Client: The target is the antirestriction protein ArdA from Burkholderiales, or possibly one domain of it.

Target sequence: MSSVYVGTYNKYNNGSIRGDWIDLDDYADKEAFLQACRELHSDEQDPELMFQDWEDIPSNFISESSIDERTWEWLKLDNGQREIVATYWDDVDESGEVADALEAFQGEHESEREWARNYWEETGMLSELPEHAQNYIDFDQFAHDAQVGGDMTFVRTGGKVKAFRR

Starting minibinder: MTEAEQWARLEQLGFEVAEVARDGDAEEFQELMRQLLKFYVAVENQDQLEQADALYFMLAPPR

A model of the two together, with the target as the first chain:
């Protein structure tokens, strides 16, 4: 469960940790979350919010004074999707949006070769060949060329390969 | 948690704060501050809240 302890700089500077833990899942987006934070501190007319601690939020999404709106897209993901998106940020595009990472993902495979074979099947390229010719396709070379040519990034974790289109 | 248990926890936190403030590393500071924030929201007694404030700011003085 992703949560943030929300105080204010004014209370903090006056020796008070008055605040509360807010569950991010209770809010549809960043704007709704910030409104709840302001209501929590409605004793201040224009509270300067301070995020004093947090749990289960990517460290690149939150600081003492800010939270990334992509947090709410990340919250909608299951654990497998979160792993895909984290891998994409680390190895493909650190600034990519969640939707970009998921759209770029072309599955997890035992090898780059298996990705290439699946790609040929899914795009119909195999069905354009006589059956006997299909046995001569060098899928390893196809995957290698896609990677060197900048069309694909392959990331190996745990003995399997995640494939991302660039 | 009863009020008596809350006072006992606060006393335990006080001993931990003194130890961490003397010899703690950054991870120990962060964990104890988190425990104080979790204690703070679990109590309503104003004296307990004031003591929790004081313990927290022994670890992370106000700016």
């Amino acid at each position: 469960m992703s949560s943030v302890y929300v105080g204010t700089y004014n209370k903090y500077n006056n020796g008070s940790i008055r605040g509360d833990w807010i569950d991010l899942d209770d809010y549809a987006d960043k704007e709704a979350f910030l409104q709840a934070c302001r209501e929590l501190h409605s004793d201040e007319q224009d509270p300067e919010l301070m995020f004093q601690d947090w749990e289960d939020i990517p460290s690149n999404f939150i600081s003492e004074s800010s939270i990334d709106e992509r947090t709410w897209e990340w919250l909608k993901l299951d654990n497998g999707q979160r792993e895909i998106v984290a891998t994409y940020w680390d190895d493909v595009d650190e600034s990519g949006e969640v939707a970009d990472a998921l759209e770029a993902f072309q599955g997890e495979h035992e090898s780059e070769r298996e990705w290439a074979r699946n790609y040929w099947e899914e795009t119909g390229m195999l069905s354009e060949l006589p059956e006997h010719a299909q046995n001569y396709i060098d899928f390893d070379q196809f995957a290698h060329d896609a990677q060197v040519g900048g069309d694909m990034t392959f990331v190996r974790t745990g003995g399997k390969v995640k494939a991302f289109r660039r | 948690m009863t009020e008596a248990e809350q006072w006992a926890r606060l006393e335990q936190l006080g001993f931990e704060v003194a130890e961490v403030a003397r010899d703690g590393d950054a991870e120990e500071f962060q964990e104890l501050m988190r425990q104080l924030l979790k204690f703070y929201v679990a109590v309503e007694n104003q004296d307990q809240l004031e003591q929790a404030d004081a313990l927290y700011f022994m670890l992370a003085p106000p700016r």

Consultant: Every structure and every effect on binding discussed here comes from computation rather than measurement.

Client: What does R34K/D53K do to the binder?

Consultant: It is predicted to be advantageous and becomes the best design so far. In helix 2, K34 keeps arginine's salt bridge to target D53 and hydrogen bond to the W54 backbone, and adds packing against target W21 and E55. In helix 3, the binder's new K53 hydrogen-bonds to the backbone of target G15 instead of I17. A few packing contacts elsewhere disappear. Added positive charge may suit this acidic target, but neither substitution can be credited alone.

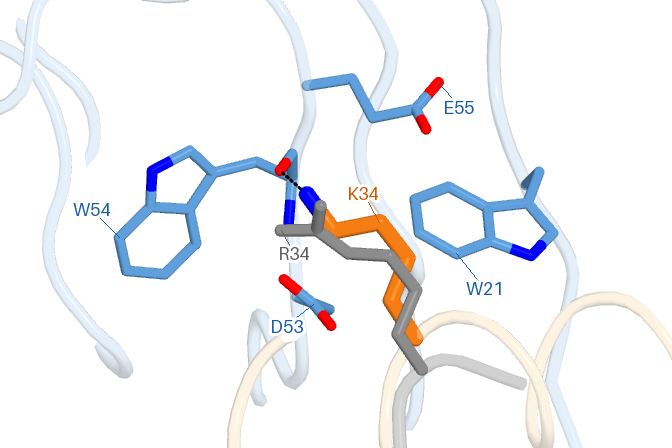
R34K beside target W21, D53, W54 and E55, with the old side chain gray, the new one orange and target residues blue. Only one of the repeated predictions is pictured each time, with dashes for its possible hydrogen bonds; the discussion ignores those that don't recur across predictions.

Client: How does K38Y/V41P fare on that background?

Consultant: It ranks far worse and is dropped. In helix 2, K38 lies against target W21 and forms a salt bridge with E55, while V41 packs against target Y5 and W21. Losing the charge or putting proline in a helix might be costly, but the candidate has no reliable binding pose to examine.

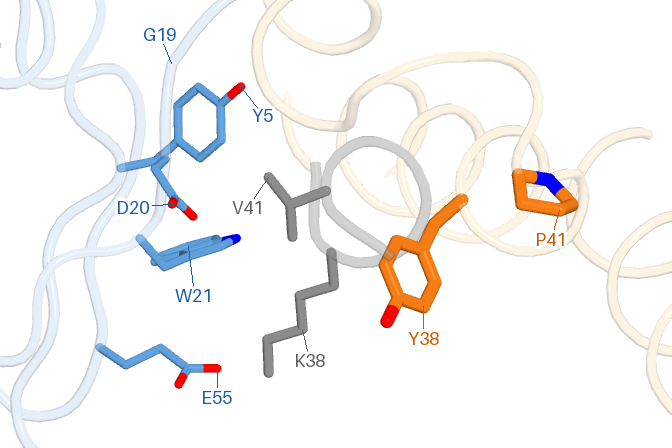
K38Y/V41P overlaid on the earlier pose, near target Y5, D20, W21 and E55.

Client: And F15A/K38Y/V41P?

Consultant: This ranks better, and all three substitutions are carried forward. Y38 packs against target W21 and hydrogen-bonds to E55, whose salt bridge now comes from binder K34. P41 rests on target Y5 and D20. The binder's L37 gains a backbone hydrogen bond to target W21 and its Y40 reaches target R18, while its K53 largely withdraws.

Only F15A separates this from the previous candidate, so tyrosine and proline are not unsuitable in themselves. Yet position 15, in helix 1, makes no consistent target contact with either side chain. The contacts don't explain the reversal, though a change in how the binder's helices settle is conceivable.

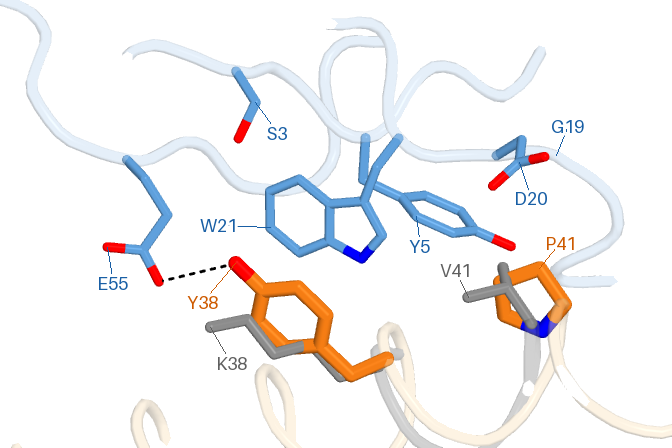
K38Y and V41P with target Y5, D20, W21 and E55.

Client: What about K53R/P61M/R63P?

Consultant: Predicted affinity is much lower. Binder R53 gains a hydrogen bond to the backbone of target G15, but the terminal loop lets go. R63 packs against target Y9 and Y12 and pairs with E64, whereas neither P63 nor M61 holds a contact. Losing that arginine is a plausible cause, although it isn't tested alone.

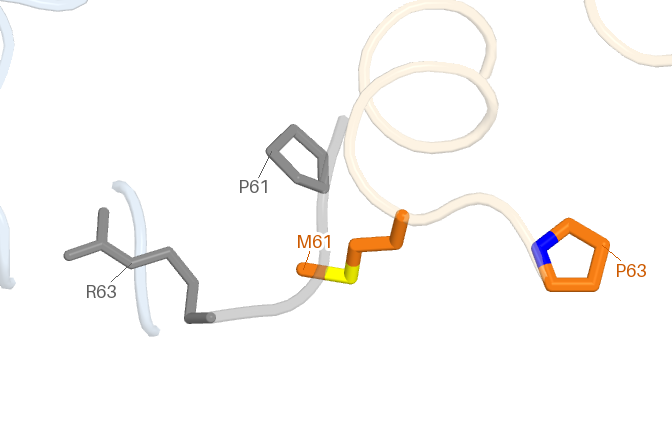
P61M and R63P, with the old binder overlaid on the new pose and no target residue near enough to draw.

Client: How does Y38S/P41T/A60W compare with the best design so far?

Consultant: It ranks far worse, with no dependable pose. Serine is probably too small to cover target W21 and reach E55 as Y38 does. Threonine alters the contact with target Y5 and D20, and tryptophan adds bulk where binder A60 only grazes target Y12.

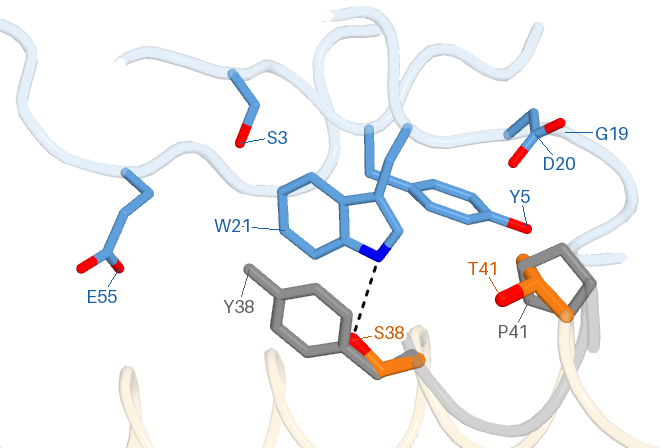
Y38S and P41T near target Y5, D20, W21 and E55.

Client: What happens with Q30S/Y38L/R63D?

Consultant: The combination is predicted to be severely damaging, and its placement is uncertain. Binder Q30 only brushes target D53, so the other changes are likelier causes. Leucine cannot make Y38's hydrogen bond to target E55, and aspartate at 63 could repel target E64, which arginine attracts.

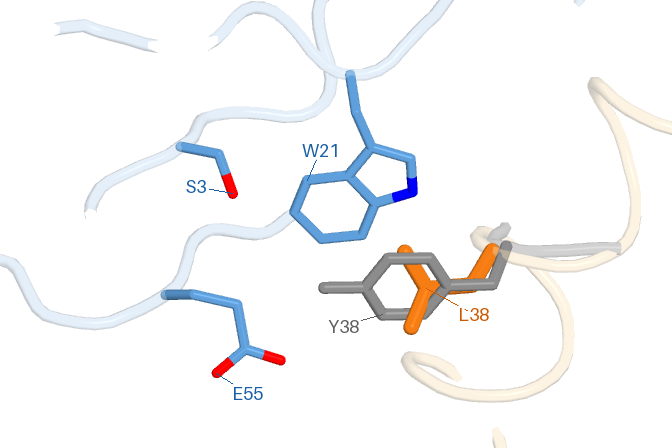
Y38L overlaid on the earlier pose, beside target S3, W21 and E55.

Client: And Y38F/Y40F/P61V?

Consultant: Predicted affinity falls sharply, and no trustworthy pose emerges. Both rings remain but lose their hydroxyls. At 38, that removes the hydrogen bond to target E55. Binder Y40 packs against target I17 and R18, which phenylalanine might also manage, and binder P61 hardly meets target Y12. The hydroxyls may matter, but their effect can't be separated from the loop change.

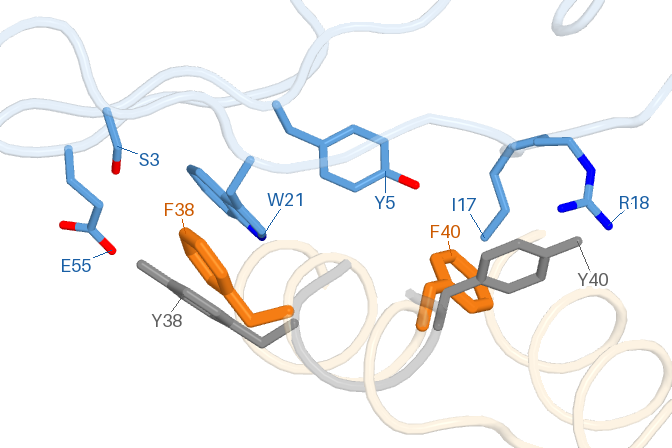
Y38F and Y40F overlaid on the earlier pose, near target I17, R18, W21 and E55.

Client: What is the result for L37Y/Y40L/Y56L?

Consultant: It ranks far below the best design so far and cannot be placed with confidence. All three original residues touch target I17, and L37 also fits among target Y5, W21 and Q52. Tyrosine may crowd that site, while leucines at 40 and 56 would offer I17 less surface than the rings do.

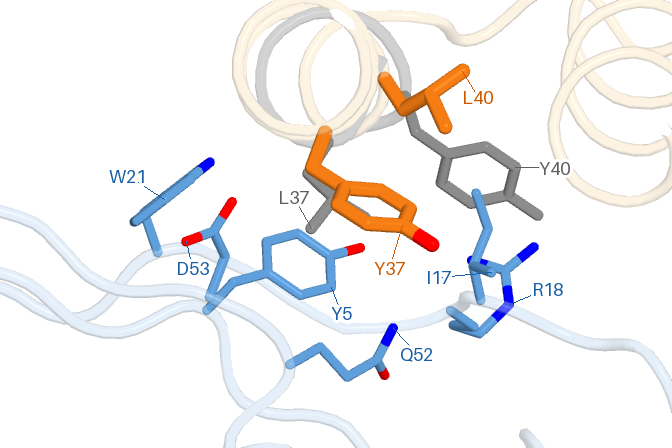
L37Y and Y40L overlaid on the earlier pose, among target Y5, I17, R18, W21 and Q52.

Client: How about Y38R/P41Y/Y56K?

Consultant: This is predicted to be highly damaging, and the pose is unresolved. Arginine could in principle pair with target E55, as K38 does in earlier designs. However, tyrosine may be too large for P41's place against target Y5 and D20, and K56 puts a charge where a ring covers the nonpolar target I17.

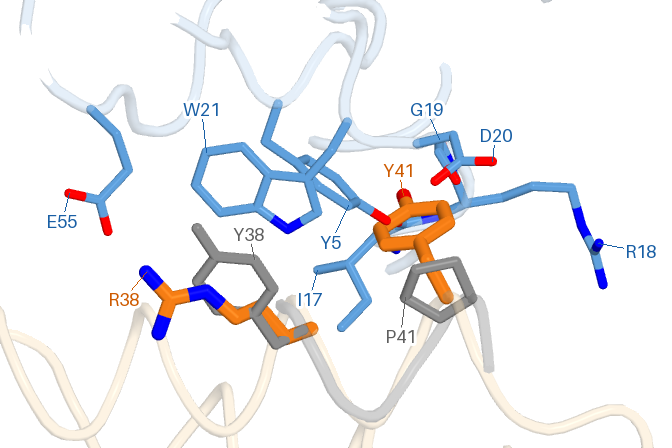
Y38R and P41Y overlaid on the earlier pose, near target Y5, D20, W21 and E55.

Client: What does L37V/Y38W/R63L give?

Consultant: It gives much lower predicted affinity, without a credible pose. Valine may be too short to fill L37's site between target Y5, I17 and W21. Tryptophan keeps an aromatic ring at 38 but changes the geometry of any hydrogen bond to target E55, and leucine at 63 cannot form a salt bridge with target E64.

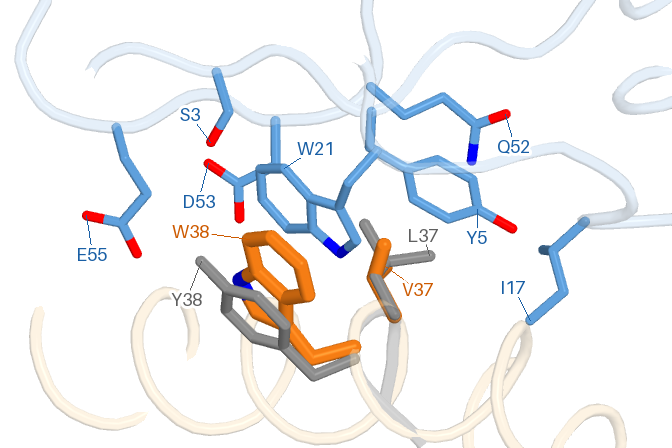
L37V and Y38W overlaid on the earlier pose, near target Y5, I17, W21 and E55.

Client: And Y38L/Y40I?

Consultant: The pair ranks far worse. L38 still packs against target W21 but loses the hydrogen bond to E55, and I40 still touches target I17 but loses R18. This suggests that nonpolar contact alone is insufficient here, and that the tyrosines are useful because they also reach charged neighbors.

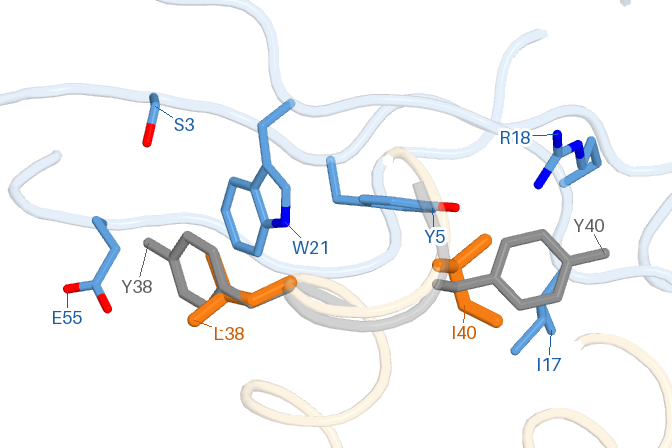
Y38L and Y40I with target I17, R18, W21 and E55.

Client: What comes of Y38K/Y40R?

Consultant: Predicted affinity drops steeply, and no convincing pose is found. Lysine at 38 pairs with target E55 in earlier designs, though alongside V41 rather than P41. Arginine at 40 is the more obvious suspect, since it replaces a ring lying on target I17 and R18 with a charge that R18 could repel.

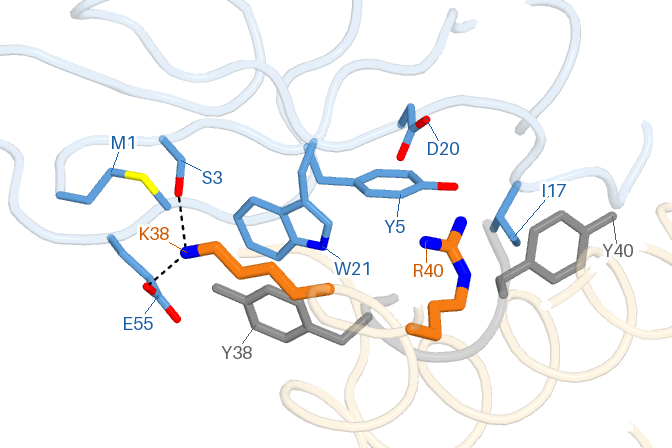
Y38K and Y40R near target Y5, I17, W21 and E55.

Client: How does K34A/Y40I do?

Consultant: It is predicted to be strongly damaging. A34 barely reaches the target, giving up the salt bridges to target D53 and E55 and the hydrogen bond to the W54 backbone. This time I40 keeps both target I17 and R18, and it adds a backbone hydrogen bond to R18, which binder V43 and L49 also contact. Those gains don't compensate, pointing to the missing lysine as the likely main cost.

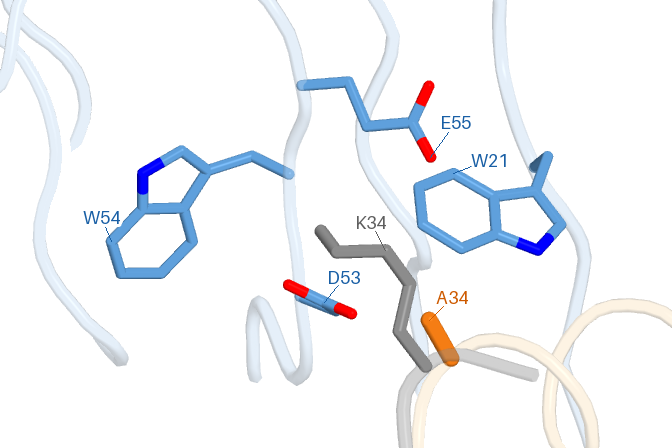
K34A beside target W21, D53, W54 and E55.

Client: What about L37W/Y38F/R63L?

Consultant: That candidate ranks much worse and has no well-defined pose. Tryptophan may overfill L37's site beside target Y5 and W21. Meanwhile, F38 lacks the hydroxyl that bonds to target E55, and L63 lacks the charge that pairs with target E64.

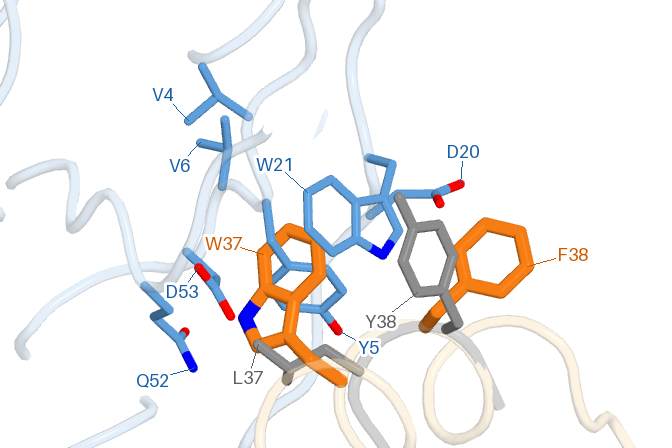
L37W and Y38F overlaid on the earlier pose, near target Y5, D20, W21 and Q52.

Client: And L49V/A60G/R63M?

Consultant: Predicted affinity is far lower, with the binder's placement in doubt. Binder L49 has no lasting target contact and A60 only skims target Y12, so the clearest loss is R63's salt bridge to target E64. Valine in helix 3 and a flexible glycine in the loop could also unsettle the binder itself.

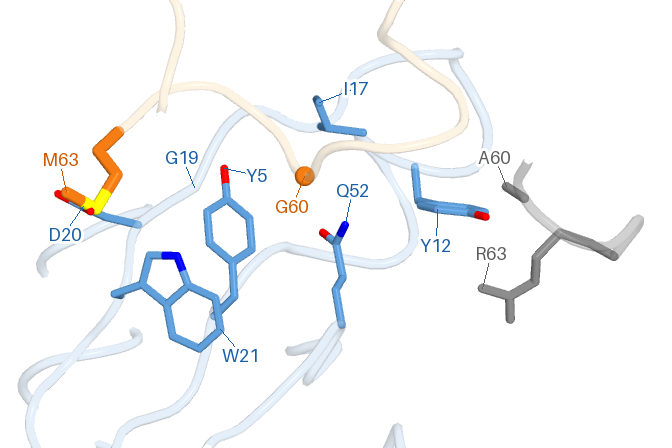
A60G and R63M overlaid on the earlier pose, with target Y5, Y12, I17 and W21.

Client: How does K34R/F57L/R63E turn out?

Consultant: It is predicted to be very damaging, and no reliable pose results. Arginine at 34 pairs with target D53 in the starting design, so it seems unlikely to explain the whole loss. Leucine removes the F57 ring that lies across target Y12, G15 and I17, and glutamate at 63 would bring a like charge toward target E64.

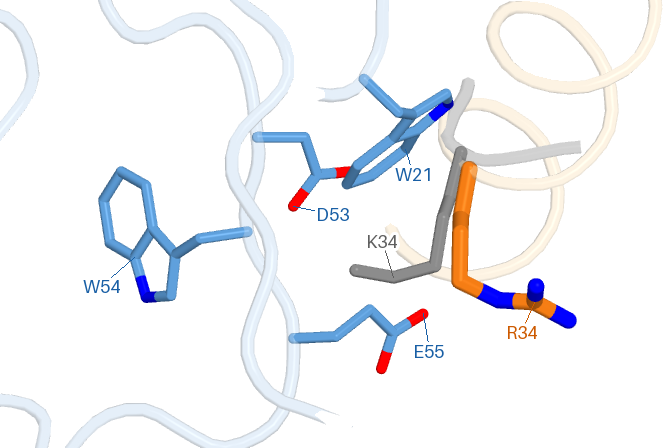
K34R overlaid on the earlier pose, beside target W21, D53, W54 and E55.

Client: What does A8E/D25T/Q48M do?

Consultant: It is predicted to be tolerated, ranking about the same, and is not adopted. None of these binder positions holds a target contact before or after, which fits the lack of effect.

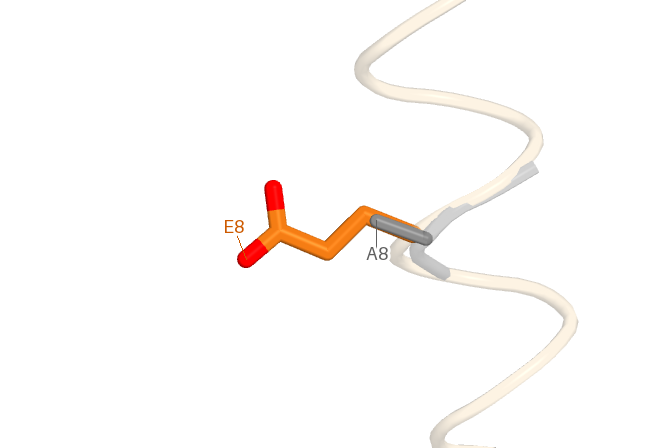
A8E, with no target residue near enough to draw.

Client: Which design is best overall?

Consultant: The one carrying F15A/R34K/K38Y/V41P/D53K. It ranks far better than the start, and its interface is predicted with confidence.

Final sequence: MTEAEQWARLEQLGAEVAEVARDGDAEEFQELMKQLLYFYPAVENQDQLEQAKALYFMLAPPR

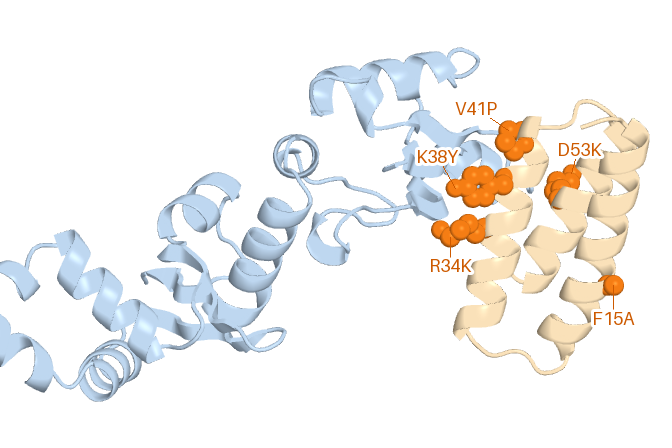
The final complex, with the target pale blue, the binder pale orange and side chains that differ from the start as orange spheres.

Client: What does this target want from a binder?

Consultant: The predictions favor nonpolar packing around target Y5, I17 and W21, bordered by positive charges that meet its acidic residues. Binder helix 2 carries most of this: lysine at 34 for target D53 and E55, a medium-sized leucine at 37, tyrosine at 38 for target W21 and E55, tyrosine at 40 for target I17 and R18, and a compact proline at 41. That proline and Y38 are favored only together with A15. In helix 3, the rings of Y56 and F57 cover target I17, and the terminal R63 holds target Y9, Y12 and E64.

The predictions disfavor candidates that remove the positive charge at 34 or 63, resize 37, or replace the interface's aromatic residues, while the changes tried at 8, 25 and 48 appear neutral. Because every candidate combines substitutions and many lack a reliable pose, the preferences at individual positions remain inferences.